# Designing a nanobody against a Psychroserpens DUF3471 domain-containing protein

Target, possibly one domain of the full protein: MDKTPPAEREELTLDADVLNTYMGTYEIQPGFNLAISVRDNKLYGVATGQGEVELFAAEKDKFFLKVVAAEINFTRNAEGSVESLTLFQGGQEMLGKKID

Starting nanobody: QVQLVESGGGLVQAGGSLRLSCTASGYLEDFDLTAWYRQAPGKERELVAAISRDGSIAYADSVKGRFTISRDNTKNTVSLQMDSLKPEDTAVYYCNAADNPFGGPGSPNFWGQGTQVTVSS

The predicted pose of the binder on its target:
């Protein structure tokens, strides 16, 4: 795969209804959450105590950041609702369970 | 502990330019991310521009082509050149140094006090 920064990756545009399914607060560990929100047909994430960054869709349920090499994959339950996300950052994988 | 001090904010007419500067008491190259965020009233603090440890640069779509981030490791500064300013750019601008944008509670994450930028029409 190309070793260039994530900002050169191809993006997918998703419908607002699909984007809305990702909204929520995901607990990665006690006291450390990742809040996912939708604004102007764009997805944003903000970790506890940090600033909001835009998330870009590589495909349905798979997102990446342009600011650093990081990815977020959402996992759905049998009913099609998002139940968790996995954050891939710094060579680590961290599960966040939806708590709301 | 790292202290970040922003400067260069002010009042400017639309179409004008400002240069923001942020000086750190620690080594900026020790962080995975050095960034400028901005916050308008009633909104979340949003990323404007970032430079990673390896020198990779990212911009918010709303500022691409108008803003330029740069880092001077010898002076421990990160700067934001803002050209072709619009009233929509009005916000408090914050300097940030962090190990990761989604780092945990124990990860280094430092913010400046912010500097006001006001763009009048």
């Amino acid at each position: 795969m190309d070793k260039t920064p994530p900002a050169e990756r191809e993006e997918l545009t998703l419908d607002a209804d699909v984007l809305n399914t990702y909204m929520g607060t995901y607990e990665i560990q006690p006291g450390f959450n990742l809040a996912i929100s939708v604004r102007d047909n764009k997805l944003y994430g903000v970790a506890t105590g940090q600033g909001e960054v835009e998330l870009f869709a590589a495909e349905k349920d798979k997102f990446f950041l342009k600011v650093v090499a990081a990815e977020i994959n959402f996992t759905r339950n049998a009913e099609g609702s998002v139940e968790s996300l996995t954050l891939f950052q710094g060579g680590q994988e961290m599960l966040g369970k939806k708590i709301d | 502990q790292v202290q970040l001090v922003e400067s260069g904010g002010g009042l400017v007419q639309a179409g004008g330019s400002l240069r923001l500067s942020c000086t750190a008491s620690g080594y900026l190259e020790d962080f995975d991310l050095t960034a400028w965020y901005r916050q308008a009233p009633g909104k979340e603090r949003e990323l404007v521009a970032a430079i990673s440890r390896d020198g990779s640069i990212a911009y918010a779509d709303s500022v691409k082509g108008r803003f330029t981030i740069s880092r001077d490791n010898t002076k421990n500064t990160v700067s934001l050149q803002m050209d072709s300013l619009k009233p929509e750019d009005t916000a408090v601008y914050y300097c940030n140094a962090a190990d990761n944008p989604f780092g945990g509670p124990g990860s280094p994450n430092f913010w400046g006090q912010g500097t006001q930028v006001t763009v009048s029409s």

The site on this Psychroserpens protein is a hydrophobic pocket among strands and loops, lined by target residues including L34, A47, V53, L55 and L65. Around it lie the target's F32, V67 and V68 and the polar Q50 and Q89. In the starting model, the binder's CDR3 loop places F102 in the pocket. The binder's framework takes part too: R45 and L47 form backbone hydrogen bonds with target E52, and E46 forms a salt bridge with target R39.

All structures and outcomes here are computed, so every change in binding is a prediction rather than a measurement. Each round is compared with the baseline, the best design up to that point. Numbering runs sequentially along each chain and follows no antibody scheme.

## Round 1: P105G and N109D

P105G and N109D, both in CDR3, together rank far worse than the starting design, which stays the baseline. There, P105 rests against target F32 and N109 hydrogen-bonds to the backbone of target G49. The variant cannot be placed on the target with confidence. Glycine may loosen the loop, and aspartate lacks asparagine's side-chain hydrogen-bond donor, but the two effects cannot be separated.

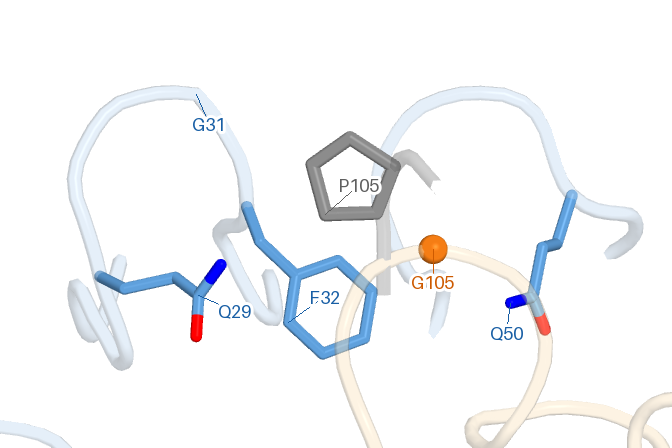
P105G near target Q29, G31, F32 and Q50, with the old side chain in gray, the new one in orange and target residues in blue. Each close-up shows one of several predicted models, with close polar atoms joined by dashes; the description keeps to bonds found in a majority of the models.

## Round 2: L33M

With L33M in CDR1, predicted binding is essentially unchanged. Leucine contacts target V67, and the longer methionine reaches target V68 as well. Elsewhere, binder N109 loses its hydrogen bond to target G49. Either hydrophobic side chain seems to suit this valine patch, but the extra reach brings no net benefit, and the baseline keeps L33.

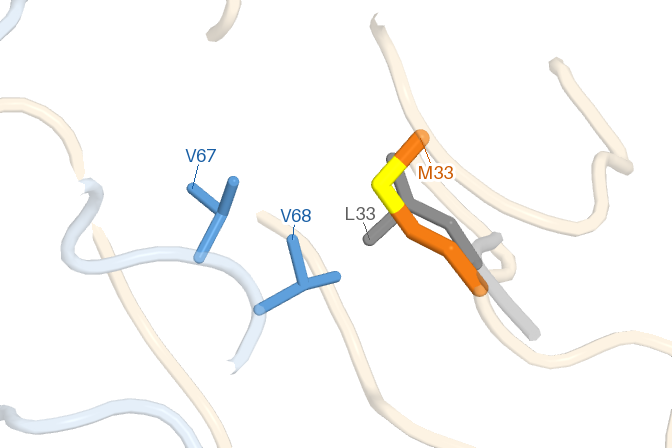
L33M beside target V67 and V68.

## Round 3: N100H and N109Q

The CDR3 pair N100H and N109Q gives a large predicted loss and is dropped. In the baseline, N100 lies against target Q89 and N109 bonds to the backbone of target G49. No reliable binding arrangement emerges for the variant. Both replacements are polar but larger than asparagine, so either might upset the local fit.

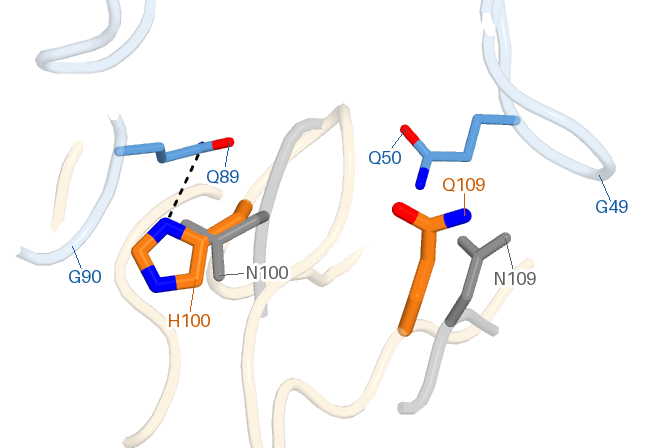
N100H and N109Q with target G49, Q50, Q89 and G90.

## Round 4: S56E

S56E in CDR2 ranks about level with the baseline and is not adopted. Neither serine nor glutamate makes a consistent contact with the target, so the added negative charge appears to have no partner to attract or repel.

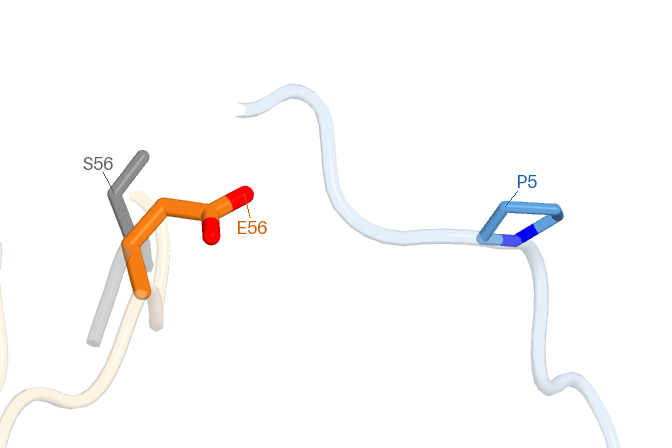
S56E shown with target P5.

## Round 5: N109I

N109I in CDR3 is strongly disfavored by the calculation, and the baseline stands. Isoleucine's side chain cannot replace asparagine's hydrogen bond to the backbone of target G49, and the model no longer settles on a bound position. Unlike the earlier pairs, this substitution isolates position 109. It suggests that asparagine's polarity or shape matters, though it does not show how much N109D or N109Q contributes to the earlier losses.

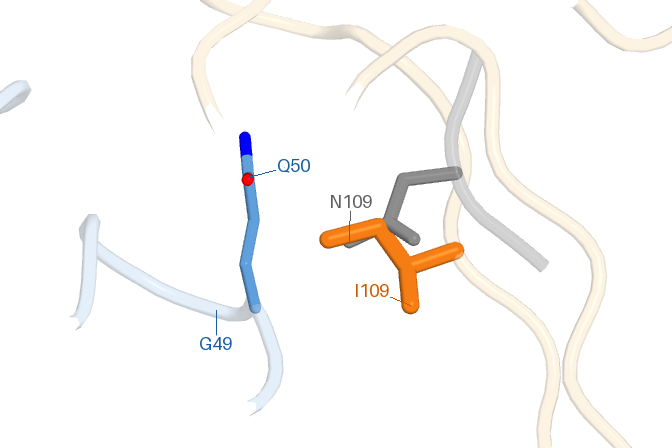
N109I next to target G49 and Q50.

## Round 6: L33N and S52G

Combining L33N in CDR1 with S52G in CDR2 reduces predicted binding, so neither is kept. In the baseline, L33 sits against target V67 and S52 only grazes it. The variant's placement is uncertain. A polar amide is plausibly a poorer neighbor for valine than leucine or methionine, but added flexibility from glycine could also contribute.

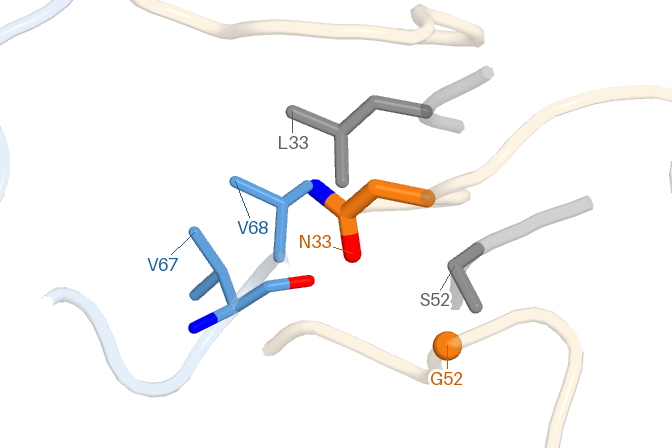
L33N and S52G with target V67 and V68.

## Round 7: A50L

The CDR2 variant A50L is expected to be a much weaker binder and is set aside. Alanine's methyl group already touches target V67, and with leucine there is no dependable model of the complex. Both side chains are hydrophobic, so a lack of room is the likely cause.

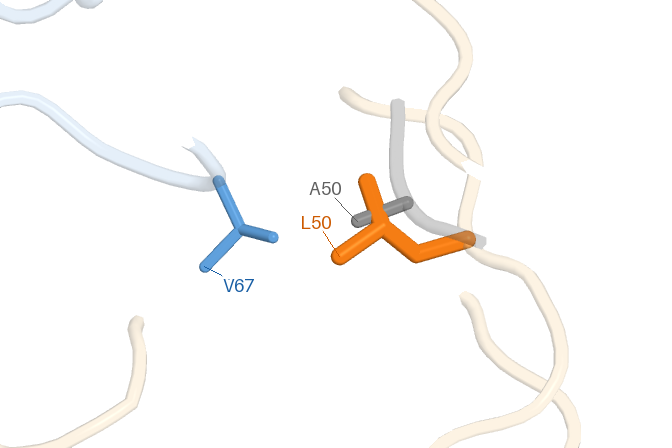
A50L beside target V67.

## Round 8: S56N

S56N in CDR2 leaves predicted binding about where it is, and the baseline retains serine. Asparagine, like serine and glutamate, finds no stable partner on the target. The position appears to tolerate different polar side chains.

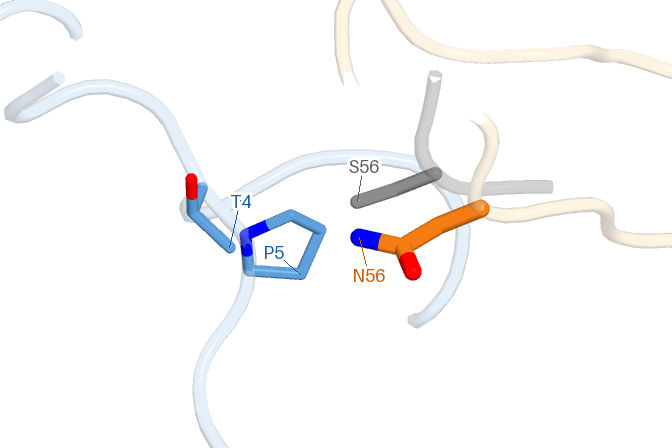
S56N shown with target T4 and P5.

## Round 9: A50F and P101D

A50F in CDR2, together with P101D in CDR3, ranks far worse and is not carried forward. Baseline A50 touches target V67 and P101 touches target V68, whereas the variant has no trustworthy placement. Phenylalanine fits the crowding explanation suggested by A50L. Aspartate, however, also removes proline's rigidity and brings a charge toward a nonpolar patch, so either substitution could be responsible.

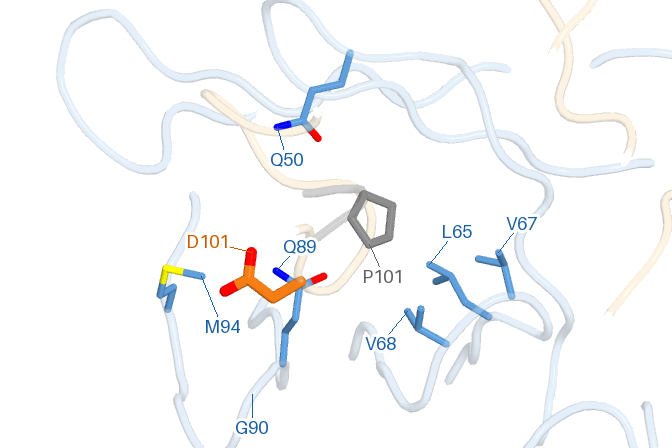
P101D, with the variant laid onto the earlier design's pose, near target Q50, L65, V67, V68 and Q89.

## Round 10: G103A

G103A in CDR3 brings a predicted gain and becomes the new baseline. The backbone hydrogen bond at this position switches from target Q50 to target Q89. Its neighbors adjust too: binder N100 moves from target Q89 to Q50, and binder P101 gains contact with target V53 and V67. Binder F102 gives up its contact with target I72 and its backbone bond to target Q89.

The new methyl group shows no packing contact of its own. Alanine allows fewer backbone conformations than glycine, so it may help by steering the loop into a shape that fits the pocket's rim better.

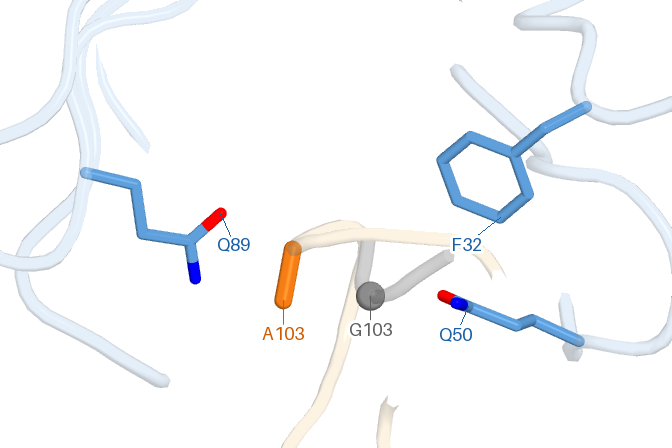
G103A among target F32, Q50 and Q89.

## Round 11: F102M

F102M in CDR3 sharply reduces predicted binding relative to the G103A baseline, which is retained. Phenylalanine contacts target L34, G45, V46, A47, V53, L55 and L65, and its backbone bonds to target Q50. Methionine keeps target L34, G45 and L65 and reaches I72 and L87, but loses the rest.

At the rim, binder P101 and A103 lose their backbone bonds to target Q89. New bonds from binder N100 to target Q89 and from binder A103 to target Q50 evidently do not compensate. A slim, flexible chain probably fills this pocket less well than a flat ring.

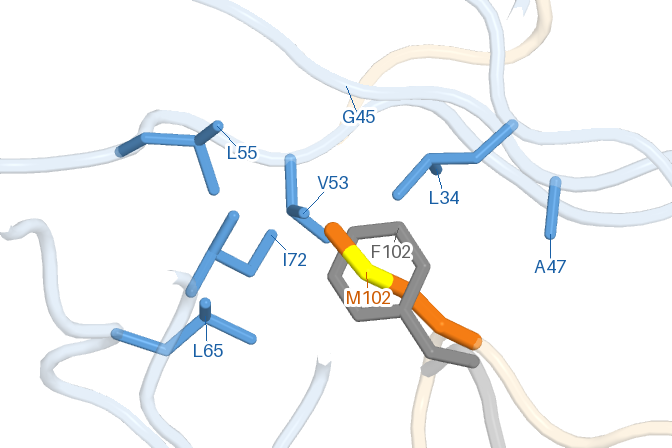
F102M with target L34, G45, A47, V53, L55, L65 and I72.

## Round 12: N100S and F102V

The calculation disfavors the CDR3 pair N100S and F102V, leaving the baseline as it is. Position 100 trades its contact with target Q50 for a hydrogen bond to target Q89. V102 keeps the backbone bond to target Q50, but its side chain meets target L87 in place of phenylalanine's broad set of partners. Binder P101 and A103 lose their bonds to target Q89, and binder W111 loses its bond to target G49. Valine probably underfills the pocket, although its effect is not isolated from serine's.

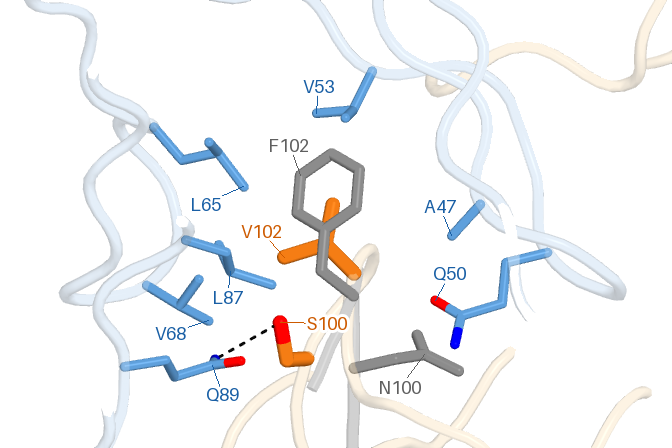
N100S and F102V with target A47, Q50, V53, L65, L87 and Q89.

## Round 13: F102W and P105H

F102W with P105H, both in CDR3, produces a large predicted loss, and both are dropped. Baseline F102 occupies the pocket while P105 lies against target Q29 and F32. The variant's binding geometry is too uncertain to read contacts from. A larger ring in the pocket or the loss of proline's constraint could each disturb the loop.

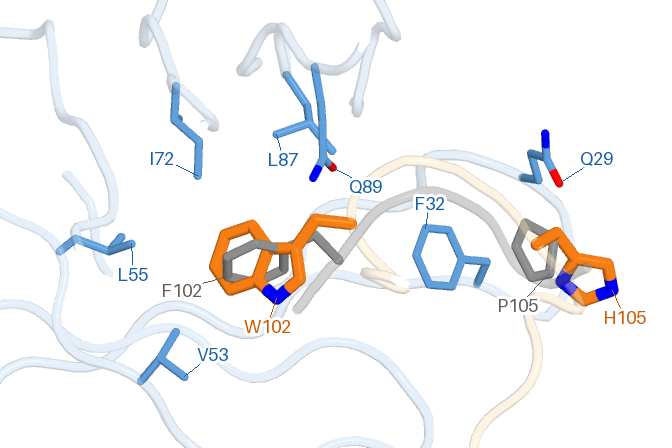
F102W and P105H with target Q29, F32, V53, L55, L87 and Q89.

## Round 14: F102W

On its own, F102W ranks far worse, so phenylalanine stays. Tryptophan retains most of the pocket contacts and adds target I72 and L87, while its backbone bond moves from target Q50 to Q89. Binder N100 also leaves target Q50 to bond with Q89. Binder P101 loses its bond to target Q89, and the salt bridge between binder E46 and target R39 disappears.

The larger ring seems to enter the pocket at the cost of shifting the surrounding interface. Extensive contact at one residue does not ensure better predicted binding overall.

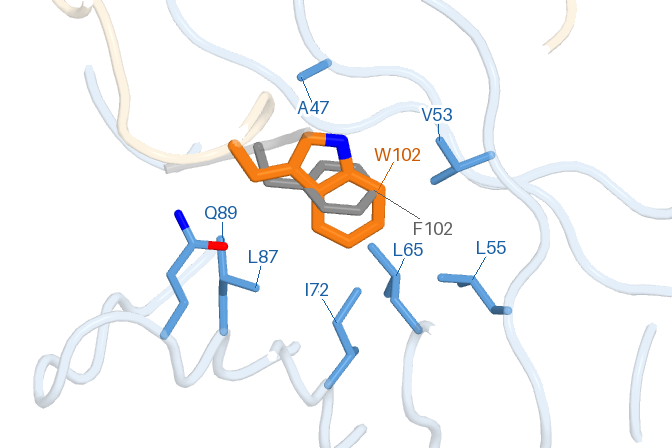
F102W among target A47, V53, L55, L65, I72, L87 and Q89.

## Round 15: G104M

G104M in CDR3 is expected to make a weaker binder and is not kept. Glycine only brushes target F32, whereas methionine lies against target M94. This apparently suitable hydrophobic contact does not explain the loss. The loop may need glycine's backbone freedom here.

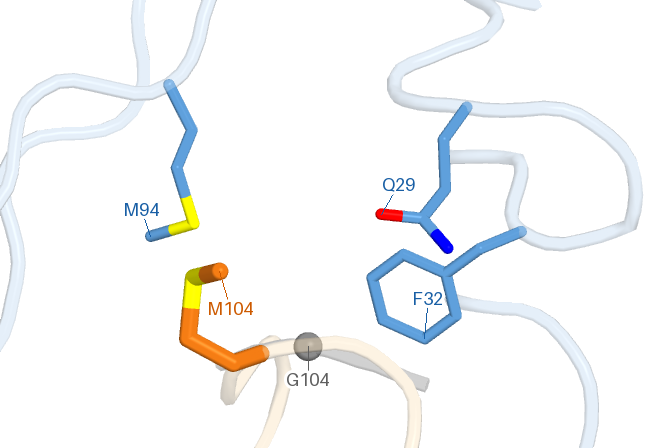
G104M near target Q29, F32 and M94.

## Round 16: A58N

A58N in CDR2 improves predicted binding and joins G103A in the baseline. Before the substitution, A58 makes only marginal contact with target V67. Asparagine rests against target K66 and V67 and hydrogen-bonds to the K66 backbone. Binder S52 also gains a bond to the backbone of target V67, while binder P101 loses contact with target L65. The amide seems to supply the reach and polarity to engage this target loop's backbone, which a methyl group cannot do.

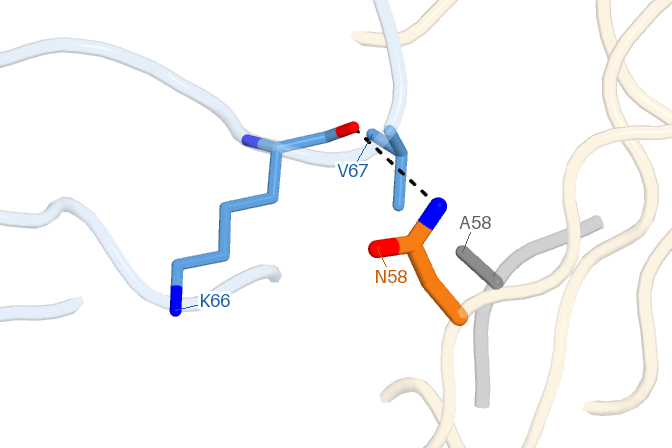
A58N beside target K66 and V67.

## Round 17: D32E and A98G

D32E in CDR1 and A98G in CDR3 together rank far better, and both enter the baseline. Neither position contacts the target consistently, before or after, and binder S52 loses its bond to target V67. The contacts therefore do not explain the gain. An indirect effect on loop shape is possible, but neither substitution can be credited alone.

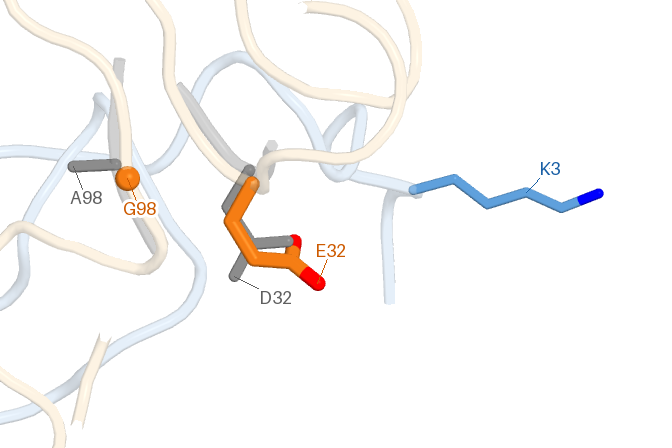
D32E and A98G shown with target K3.

## The resulting design

The best design overall carries D32E, A58N, A98G and G103A. It ranks far better than the starting nanobody, and its interface is predicted with confidence.

Final sequence: QVQLVESGGGLVQAGGSLRLSCTASGYLEDFELTAWYRQAPGKERELVAAISRDGSINYADSVKGRFTISRDNTKNTVSLQMDSLKPEDTAVYYCNAGDNPFAGPGSPNFWGQGTQVTVSS

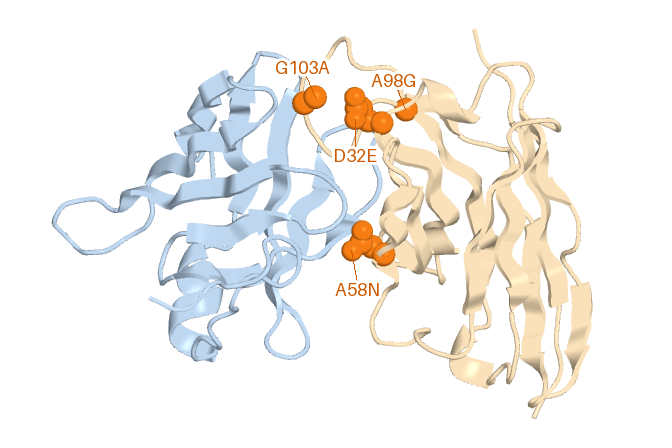
The whole final complex, with the target in pale blue, the binder in pale orange and the side chains that differ from the start as orange spheres.

## What this target wants from a binder

The predictions favor phenylalanine at binder position 102, in the pocket formed by target L34, G45, A47, V53, L55 and L65. Around it, they favor alanine at 103, in a loop whose P101 and A103 backbones bond to target Q89, and glycine at 104. Binder P101 and P105 provide nonpolar contact at the rim, though neither is tested alone.

Where the target offers its backbone, the calculation prefers asparagine: binder N109 bonds to target G49, and binder N58 to target K66. Near target V67, it favors a small side chain at binder position 50 and accepts leucine or methionine at 33. Binder E32 and G98 are favored as a pair for reasons that remain unclear, while the polar substitutions tried at 56 make little difference.

The framework contacts persist from start to finish but are not tested by substitution. They include binder R45 and L47 along target E52, binder E46 with target R39, and binder Y37 and W111 against target G51.

The predictions argue against methionine or tryptophan at binder position 102, and probably valine too. They also disfavor added bulk at 50, methionine at 104 and isoleucine at 109. Although the site is largely hydrophobic, none of the larger hydrophobic side chains tried improves predicted binding.